Engineer: The target is a HIT family protein from Actinomycetota: MCAEGRPDETRFGLRIFAGEVADAYLQRAGVQRGYTIVIWRGRHVAEPTELKEEEAAAYWRELLAVGRALEHHFAPVKVNYDLLGNSLPHLHTHVMPRYADDPRPGWPFPFPDGEPPPHPEAELRADADALRRRLAR

The starting design is a 63-residue minibinder: MSRREWLIRMLELAVEDLEAEGDDPDSKRAIAEGKEMIRQLKEGGNPDPFDAMANMMVLLPKR

Modelled complex:
């Protein structure tokens, strides 16, 4: 994997996967445990239809690898995959684990009405380490 | 703090990080996009909350 590009740690998240075409960041904000953003690496691409066939296949393969790691680690009742981009067009996908006790069951994104509760750093790092191990296989 | 205030604060921090890292075209575009979203939030706009969260990560500095 290339060592250049996006950082392993940011103010907002920890990189759990650096693939051929995408980076995945486990989010610090406590919106949902396991909330991860998968971000296209390289040239600016706004729509997934701008990807060449091989690029699209690689992106999807890497996205699914992240999704499977989240399923195994967090055991959610469902994982949502939201490819949007209304405000920030660079290609990215929200990978959102959903749980039986979600505050808005059945709704697409349970973003809280105020500041999200903090995700404890020790738990975040333990989750990131476990996910990195799963994704390195 | 309200969701709007929190989003503004997080985007301001993301823009600050990008401004400190470099002046490449991708960073300049991300800074401009982040500033525009901050402006819209301050003027009472209501951007998609999914994109607001993603902005904090997609605005990451390039190498």

Analyst: All structures here, and every gain, loss or tie, are computed estimates rather than measurements.

Engineer: Does D17P, in the binder's first helix, reduce its hold on the target?

Analyst: No, the predicted hold becomes firmer. Binder Asp17 forms a salt bridge with target Arg11, whereas proline makes no lasting contact. Elsewhere, binder Met37 picks up target Leu88, and binder Val58 leaves target Ile39. These contacts do not readily explain the gain, especially as proline tends to disturb helices. D17P is carried forward.

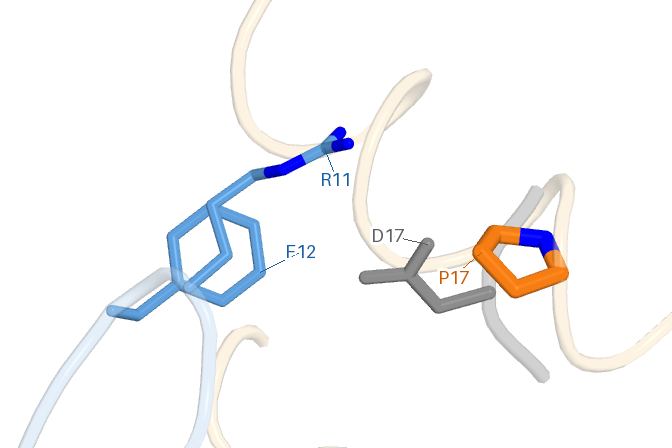
D17P is shown with the old side chain in gray, the new one in orange, and target Arg11 and Phe12 in blue. Each close-up shows one of several predicted models, with close polar atoms joined by dashes; the text goes by what most predictions agree on, which may be fewer bonds.

Engineer: Should D48H, in the loop before the third helix, go into affinity maturation?

Analyst: No, it is predicted to undermine binding severely. Binder Asp48 makes a backbone hydrogen bond to target Ser87, and with histidine the binder cannot be placed reliably. Aspartate's charge or shape may help organize this loop.

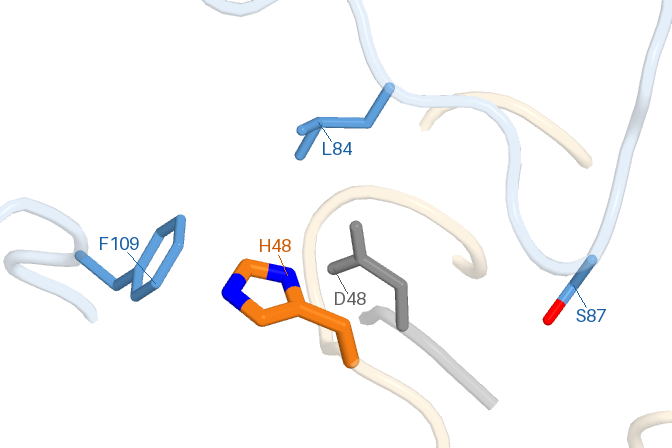
D48H is shown with target Leu84, Ser87 and Phe109.

Engineer: Is N55M, in the third helix, a gain-of-affinity edit?

Analyst: Yes, predicted affinity improves greatly. Both side chains rest against target Leu88, but flexible, nonpolar methionine is plausibly a better partner for leucine than a polar amide. Binder Phe50 also gains target Pro110, while binder Glu33 and Met37 lose target Leu88, and binder Asp51 stops packing against target Gly85. The running best is now D17P+N55M.

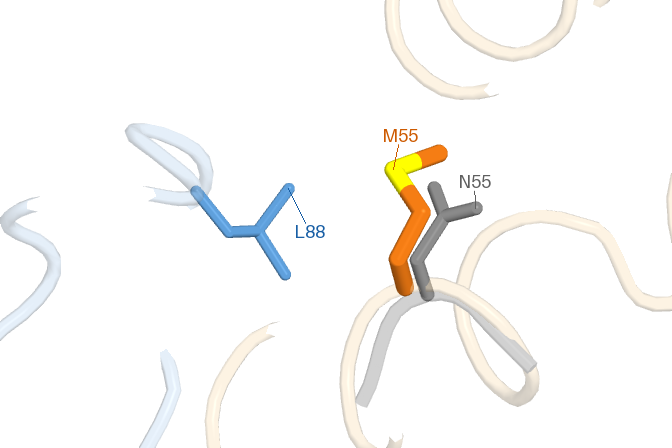
N55M is shown beside target Leu88.

Engineer: Would a variant with M53L, in the same helix, outcompete the running best?

Analyst: No, it is expected to lose by a wide margin. Binder Met53 lies against target Gln27, Val31, Tyr35 and Phe111, and leucine keeps only the two aromatic partners. It is similarly hydrophobic, but its shorter, branched shape probably cannot span the site.

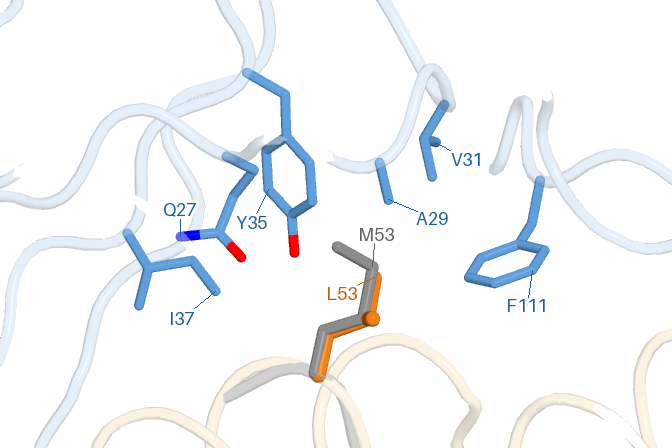
M53L is shown among target Gln27, Val31, Tyr35 and Phe111.

Engineer: Predict the direction in which A54L, one residue along, shifts affinity.

Analyst: Downward; computed affinity drops steeply. Binder Ala54 tucks against Ile37 and His92 in the target's strands, and the leucine variant has no dependable binding arrangement. A space suited to a methyl group may be too tight for leucine.

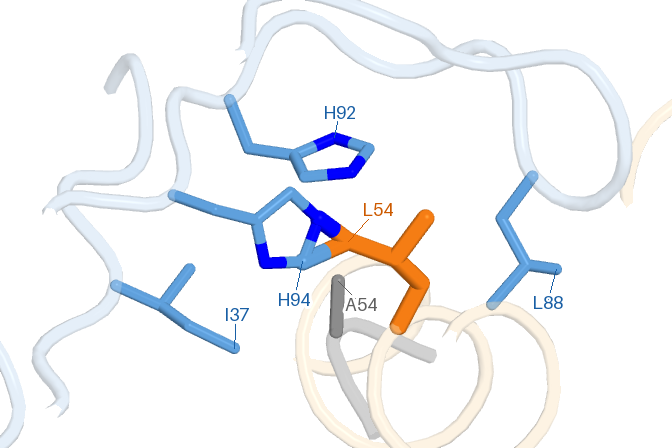
A54L is shown with target Ile37, Leu88, His92 and His94.

Engineer: What does M1K, at the binder's N-terminus, do to affinity?

Analyst: It leaves predicted affinity about the same. Binder Met1 packs against target Glu115, and their backbones share a hydrogen bond. Lysine loses the packing but keeps the bond, which suggests that the side chain matters little here. The edit is not kept.

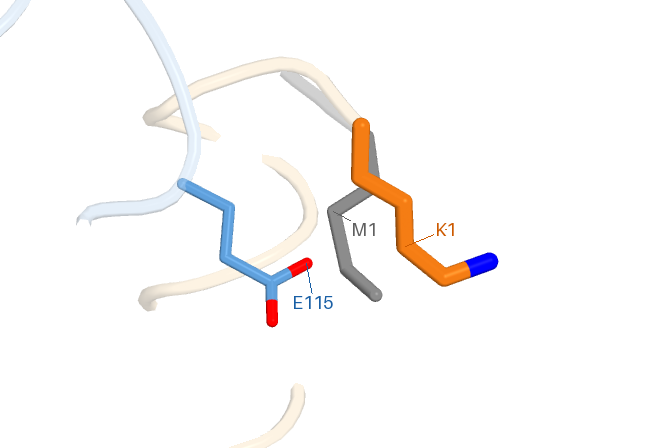
M1K is shown beside target Glu115.

Engineer: Does W6F, in the first helix, loosen the binder's hold?

Analyst: Yes, the modelled hold is much weaker. Binder Trp6 touches target Ala29, Phe111, Glu115 and Pro116, while phenylalanine leaves the binder's placement uncertain. The smaller ring may be unable to bridge these loop residues, so aromatic character alone seems insufficient.

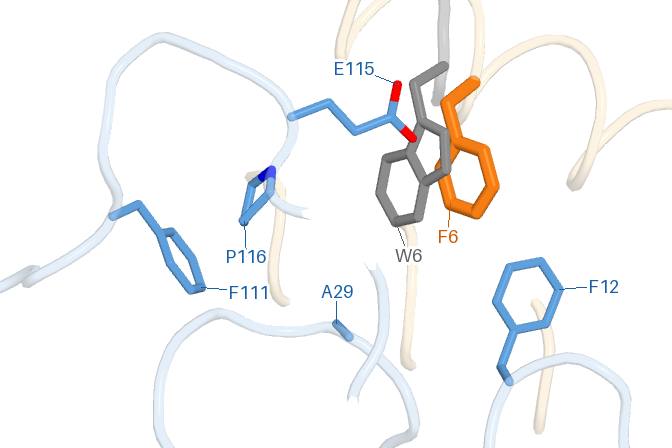
W6F is shown with target Ala29, Phe111, Glu115 and Pro116.

Engineer: Does R63V, at the C-terminus, belong in affinity maturation?

Analyst: No, it is predicted to harm binding badly. Binder Arg63 rests against target Ala3, and no convincing complex emerges with valine. That modest contact hardly explains so large a loss, though the tail may need a long, positively charged residue.

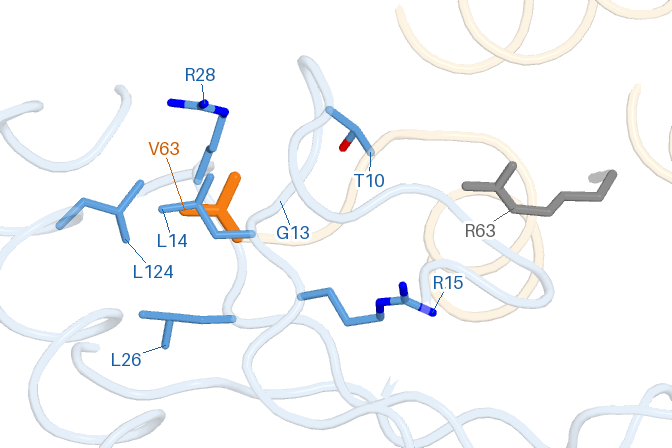
R63V is laid onto the earlier design's pose, with target residues including Thr10, Arg15 and Arg28.

Engineer: Is R3L, early in the first helix, an edit that raises affinity?

Analyst: No, it sharply reduces predicted affinity. Binder Arg3 hydrogen-bonds to the backbone of target Phe111 and Pro112, and lies along target Phe111 and Gly114. The variant cannot be positioned with confidence. Leucine's side chain donates no hydrogen bonds, so it probably fails to secure this target loop.

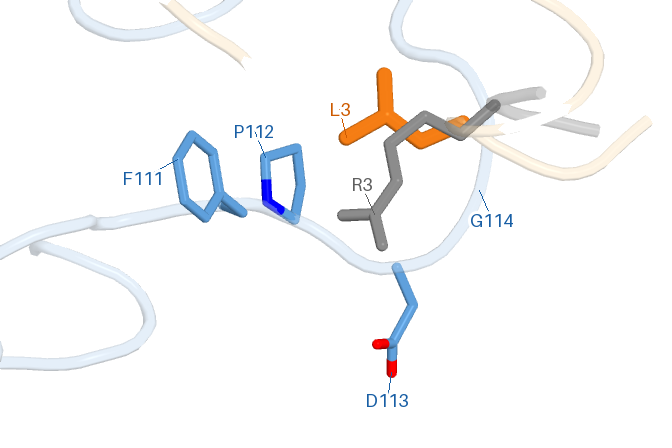
R3L is shown with target Phe111, Pro112, Asp113 and Gly114.

Engineer: Would the R63K variant beat the running best to the target?

Analyst: Plausibly not; they are evenly matched in the predictions. The binder's last residue trades packing against target Ala3 for a hydrogen bond between its backbone and that of target Gly5. Lysine preserves the positive charge and much of the length, which may be why it is tolerated. Arginine stays.

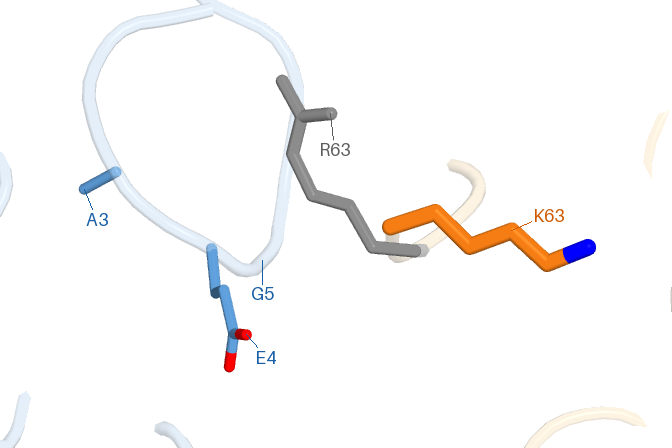
R63K is shown with target Ala3, Glu4 and Gly5.

Engineer: Which way does R63L move affinity?

Analyst: Downward, and by a large predicted amount. In place of arginine's contact with target Ala3, leucine only grazes target Gly5, although binder Glu33 gains packing with target Pro89. With valine also faring poorly and lysine tolerated, this position appears to prefer a charged side chain to a hydrophobic one.

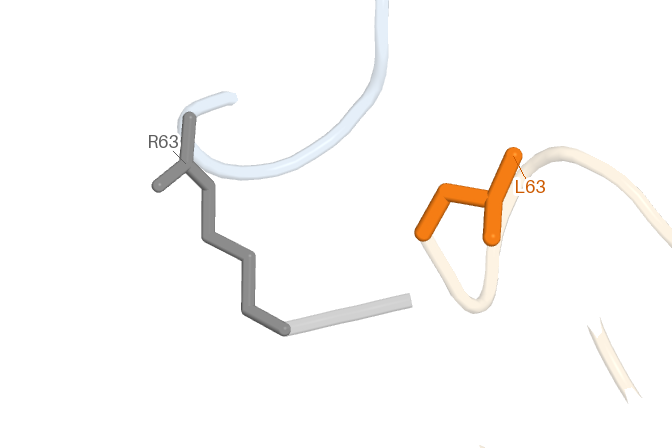
R63L is shown with the old binder laid onto the new pose and no target residue near enough to draw.

Engineer: Back in the first helix, what does W6A do to affinity?

Analyst: It lowers computed affinity greatly. No reliable pose remains, and a methyl group could scarcely cover target Ala29, Phe111, Glu115 and Pro116 as tryptophan does. Together with the phenylalanine round, this points to the broad indole ring as an anchor.

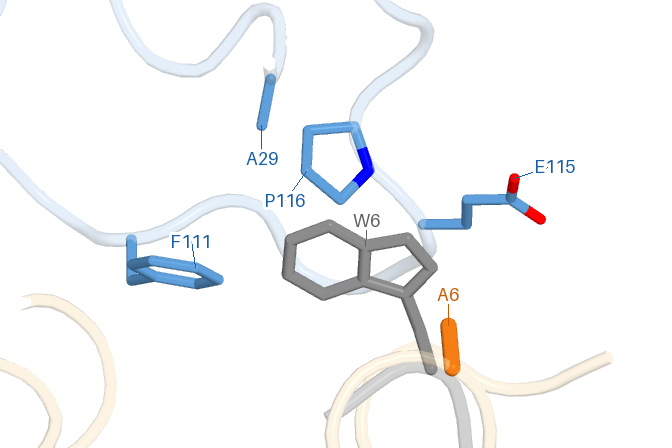
W6A is laid onto the earlier design's pose, with target Ala29, Phe111, Glu115 and Pro116.

Engineer: Does M10F, a helical turn further on, weaken the hold on the target?

Analyst: Yes, the predicted hold is greatly reduced. Binder Met10 leans on target Phe12, and with phenylalanine the binding geometry is uncertain. Two aromatic rings can pair well, but a rigid ring may not fit where methionine can bend.

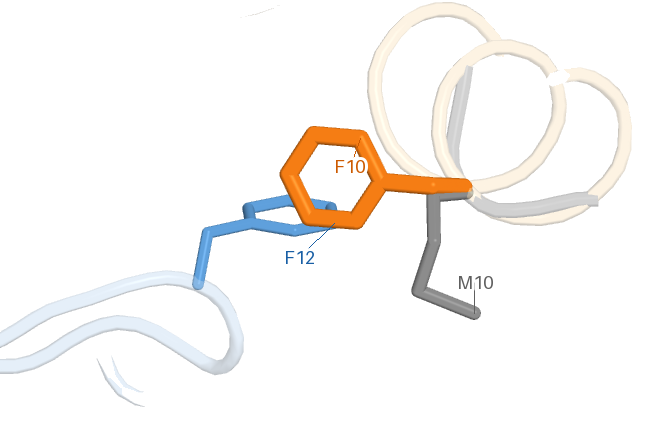
M10F is laid onto the earlier design's pose beside target Phe12.

Engineer: Should the loop edit D48N be taken into affinity maturation?

Analyst: No, modelled binding is far poorer. Asparagine retains the backbone hydrogen bond to target Ser87, so that contact does not account for the loss. Since both histidine and the similarly sized asparagine fare badly, the negative charge of binder Asp48 may be what matters.

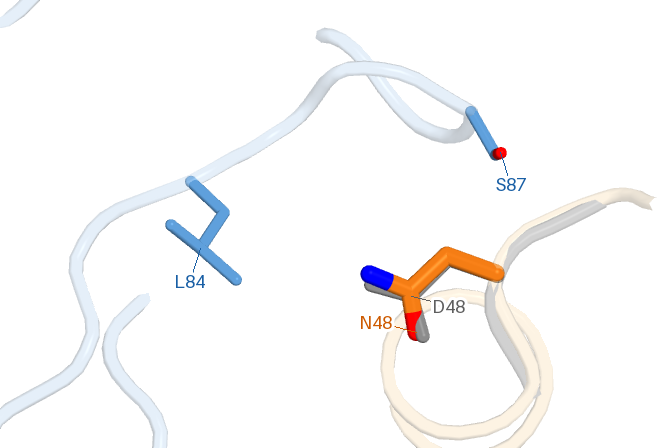
D48N is shown with target Leu84 and Ser87.

Engineer: Does L60R, in the binder's tail, bring a gain in affinity?

Analyst: No, expected affinity falls heavily. Binder Leu60 nestles among target Arg6, Pro7, Thr10 and Tyr25, whereas the arginine variant finds no trustworthy placement. It probably spoils nonpolar packing while bringing a positive charge close to target Arg6.

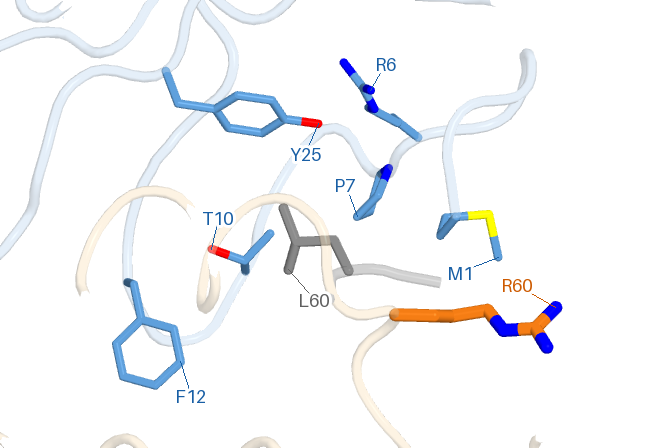
L60R is shown among target Arg6, Pro7, Thr10 and Tyr25.

Engineer: Would a variant with P47R, in the loop before the third helix, outcompete the running best?

Analyst: No, it is predicted to lose. Either residue only brushes target Ser87, but other contacts shift. Binder Asp51, Met57 and Val58 gain packing with target Gly85, Gln27 and Leu88, respectively. Meanwhile, binder Asp48 loses its hydrogen bond to target Ser87, and binder Phe50 and Met53 lose target Pro110 and Val31, respectively. Proline's rigidity may help seat the loop and the following helix.

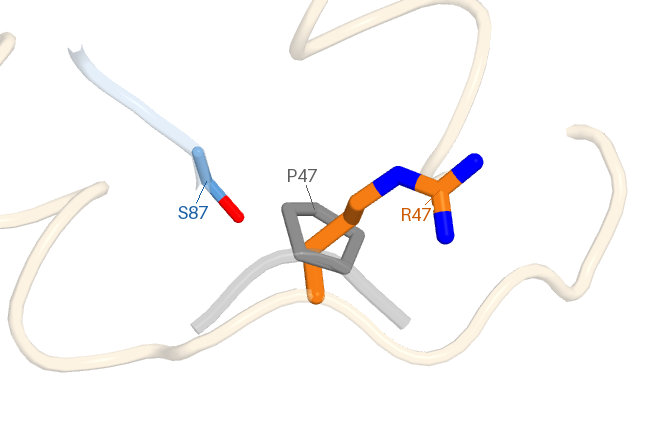
P47R is shown beside target Ser87.

Engineer: In which direction does M53Q, in the third helix, shift affinity?

Analyst: Downward; predicted affinity drops a long way. Methionine's fit against target Gln27, Val31, Tyr35 and Phe111 gives way to an unsettled complex. Glutamine has similar reach but is polar, while leucine is nonpolar but shorter, so the site seems to need both reach and hydrophobicity.

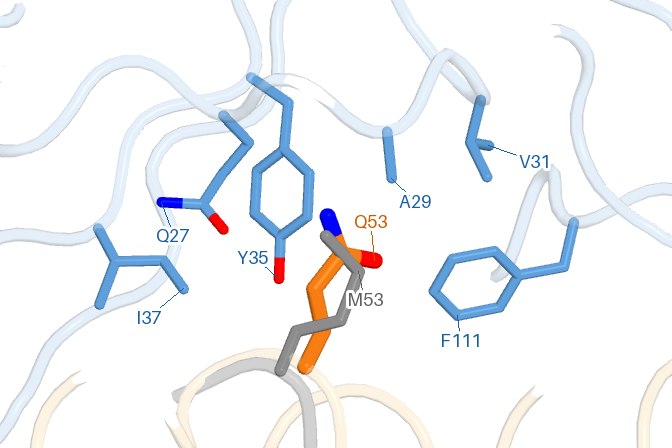
M53Q is shown among target Gln27, Val31, Tyr35 and Phe111.

Engineer: What does F50R, near the start of that helix, do to affinity?

Analyst: It reduces modelled affinity. Binder Phe50 is surrounded by target Tyr35, His94, Met96, Phe109, Pro110 and Phe111. Arginine keeps target His94 and forms a salt bridge with target Asp82, which apparently does not repay the lost packing in this largely aromatic pocket.

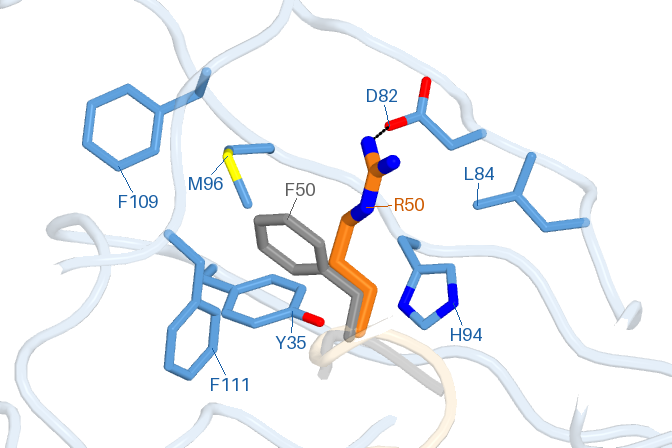
F50R is shown with target Tyr35, Asp82, His94, Met96, Phe109 and Phe111.

Engineer: Does K62Y, in the tail, reduce how well the binder holds on?

Analyst: Yes, the computed hold is far weaker. Binder Lys62 sits close to target Arg6, so removing a like charge might seem helpful, yet the tyrosine variant has no well-defined pose. The contacts leave this loss unexplained.

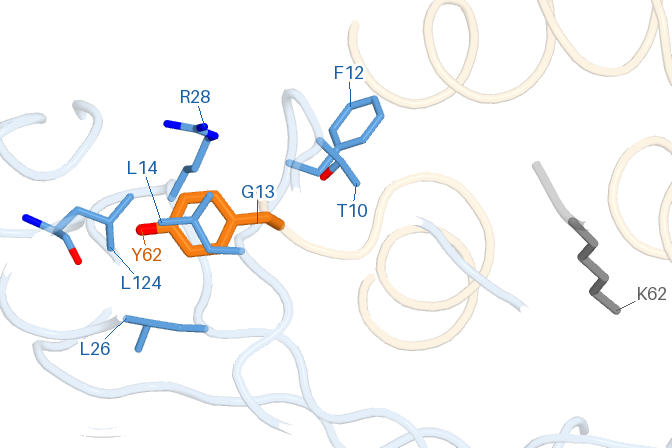
K62Y is laid onto the earlier design's pose, with target residues including Thr10, Phe12 and Arg28.

Engineer: Which design is best overall?

Analyst: It is D17P+N55M, which has a confidently modelled interface and is predicted to bind far better than the starting design.

Its sequence is: MSRREWLIRMLELAVEPLEAEGDDPDSKRAIAEGKEMIRQLKEGGNPDPFDAMAMMMVLLPKR

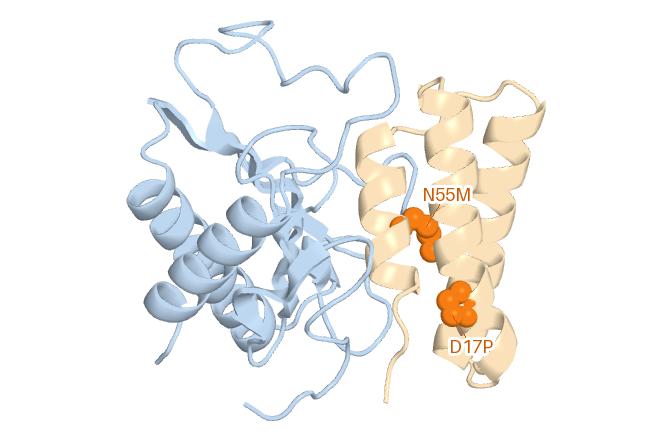
The final complex shows the target in pale blue and the binder in pale orange, with the D17P+N55M side chains as orange spheres.

Engineer: What does this target want from a binder?

Analyst: The predictions favor a closely fitted third helix, with aromatic Phe50, long and nonpolar Met53, small Ala54, and Met55 against target Leu88. Binder Asp51 adds hydrogen bonds to target His92 and His94 and to the backbone of target Asn86 through Leu88, though no round tests it.

In the first helix, they favor Arg3 for bonding to the target's backbone, the broad ring of Trp6, and flexible Met10 against target Phe12. Proline is preferred to aspartate at binder position 17, for unclear reasons. In the binder's loops, they favor rigid Pro47, negative Asp48, nonpolar Leu60, lysine at 62, and arginine or lysine at 63.

They argue against shrinking binder Trp6, adding bulk at binder positions 10 or 54, putting polar or charged groups at 50, 53 or 60, and making the last two residues more hydrophobic. Even conservative edits such as M53L and D48N carry large predicted costs, and a new salt bridge does not guarantee a gain.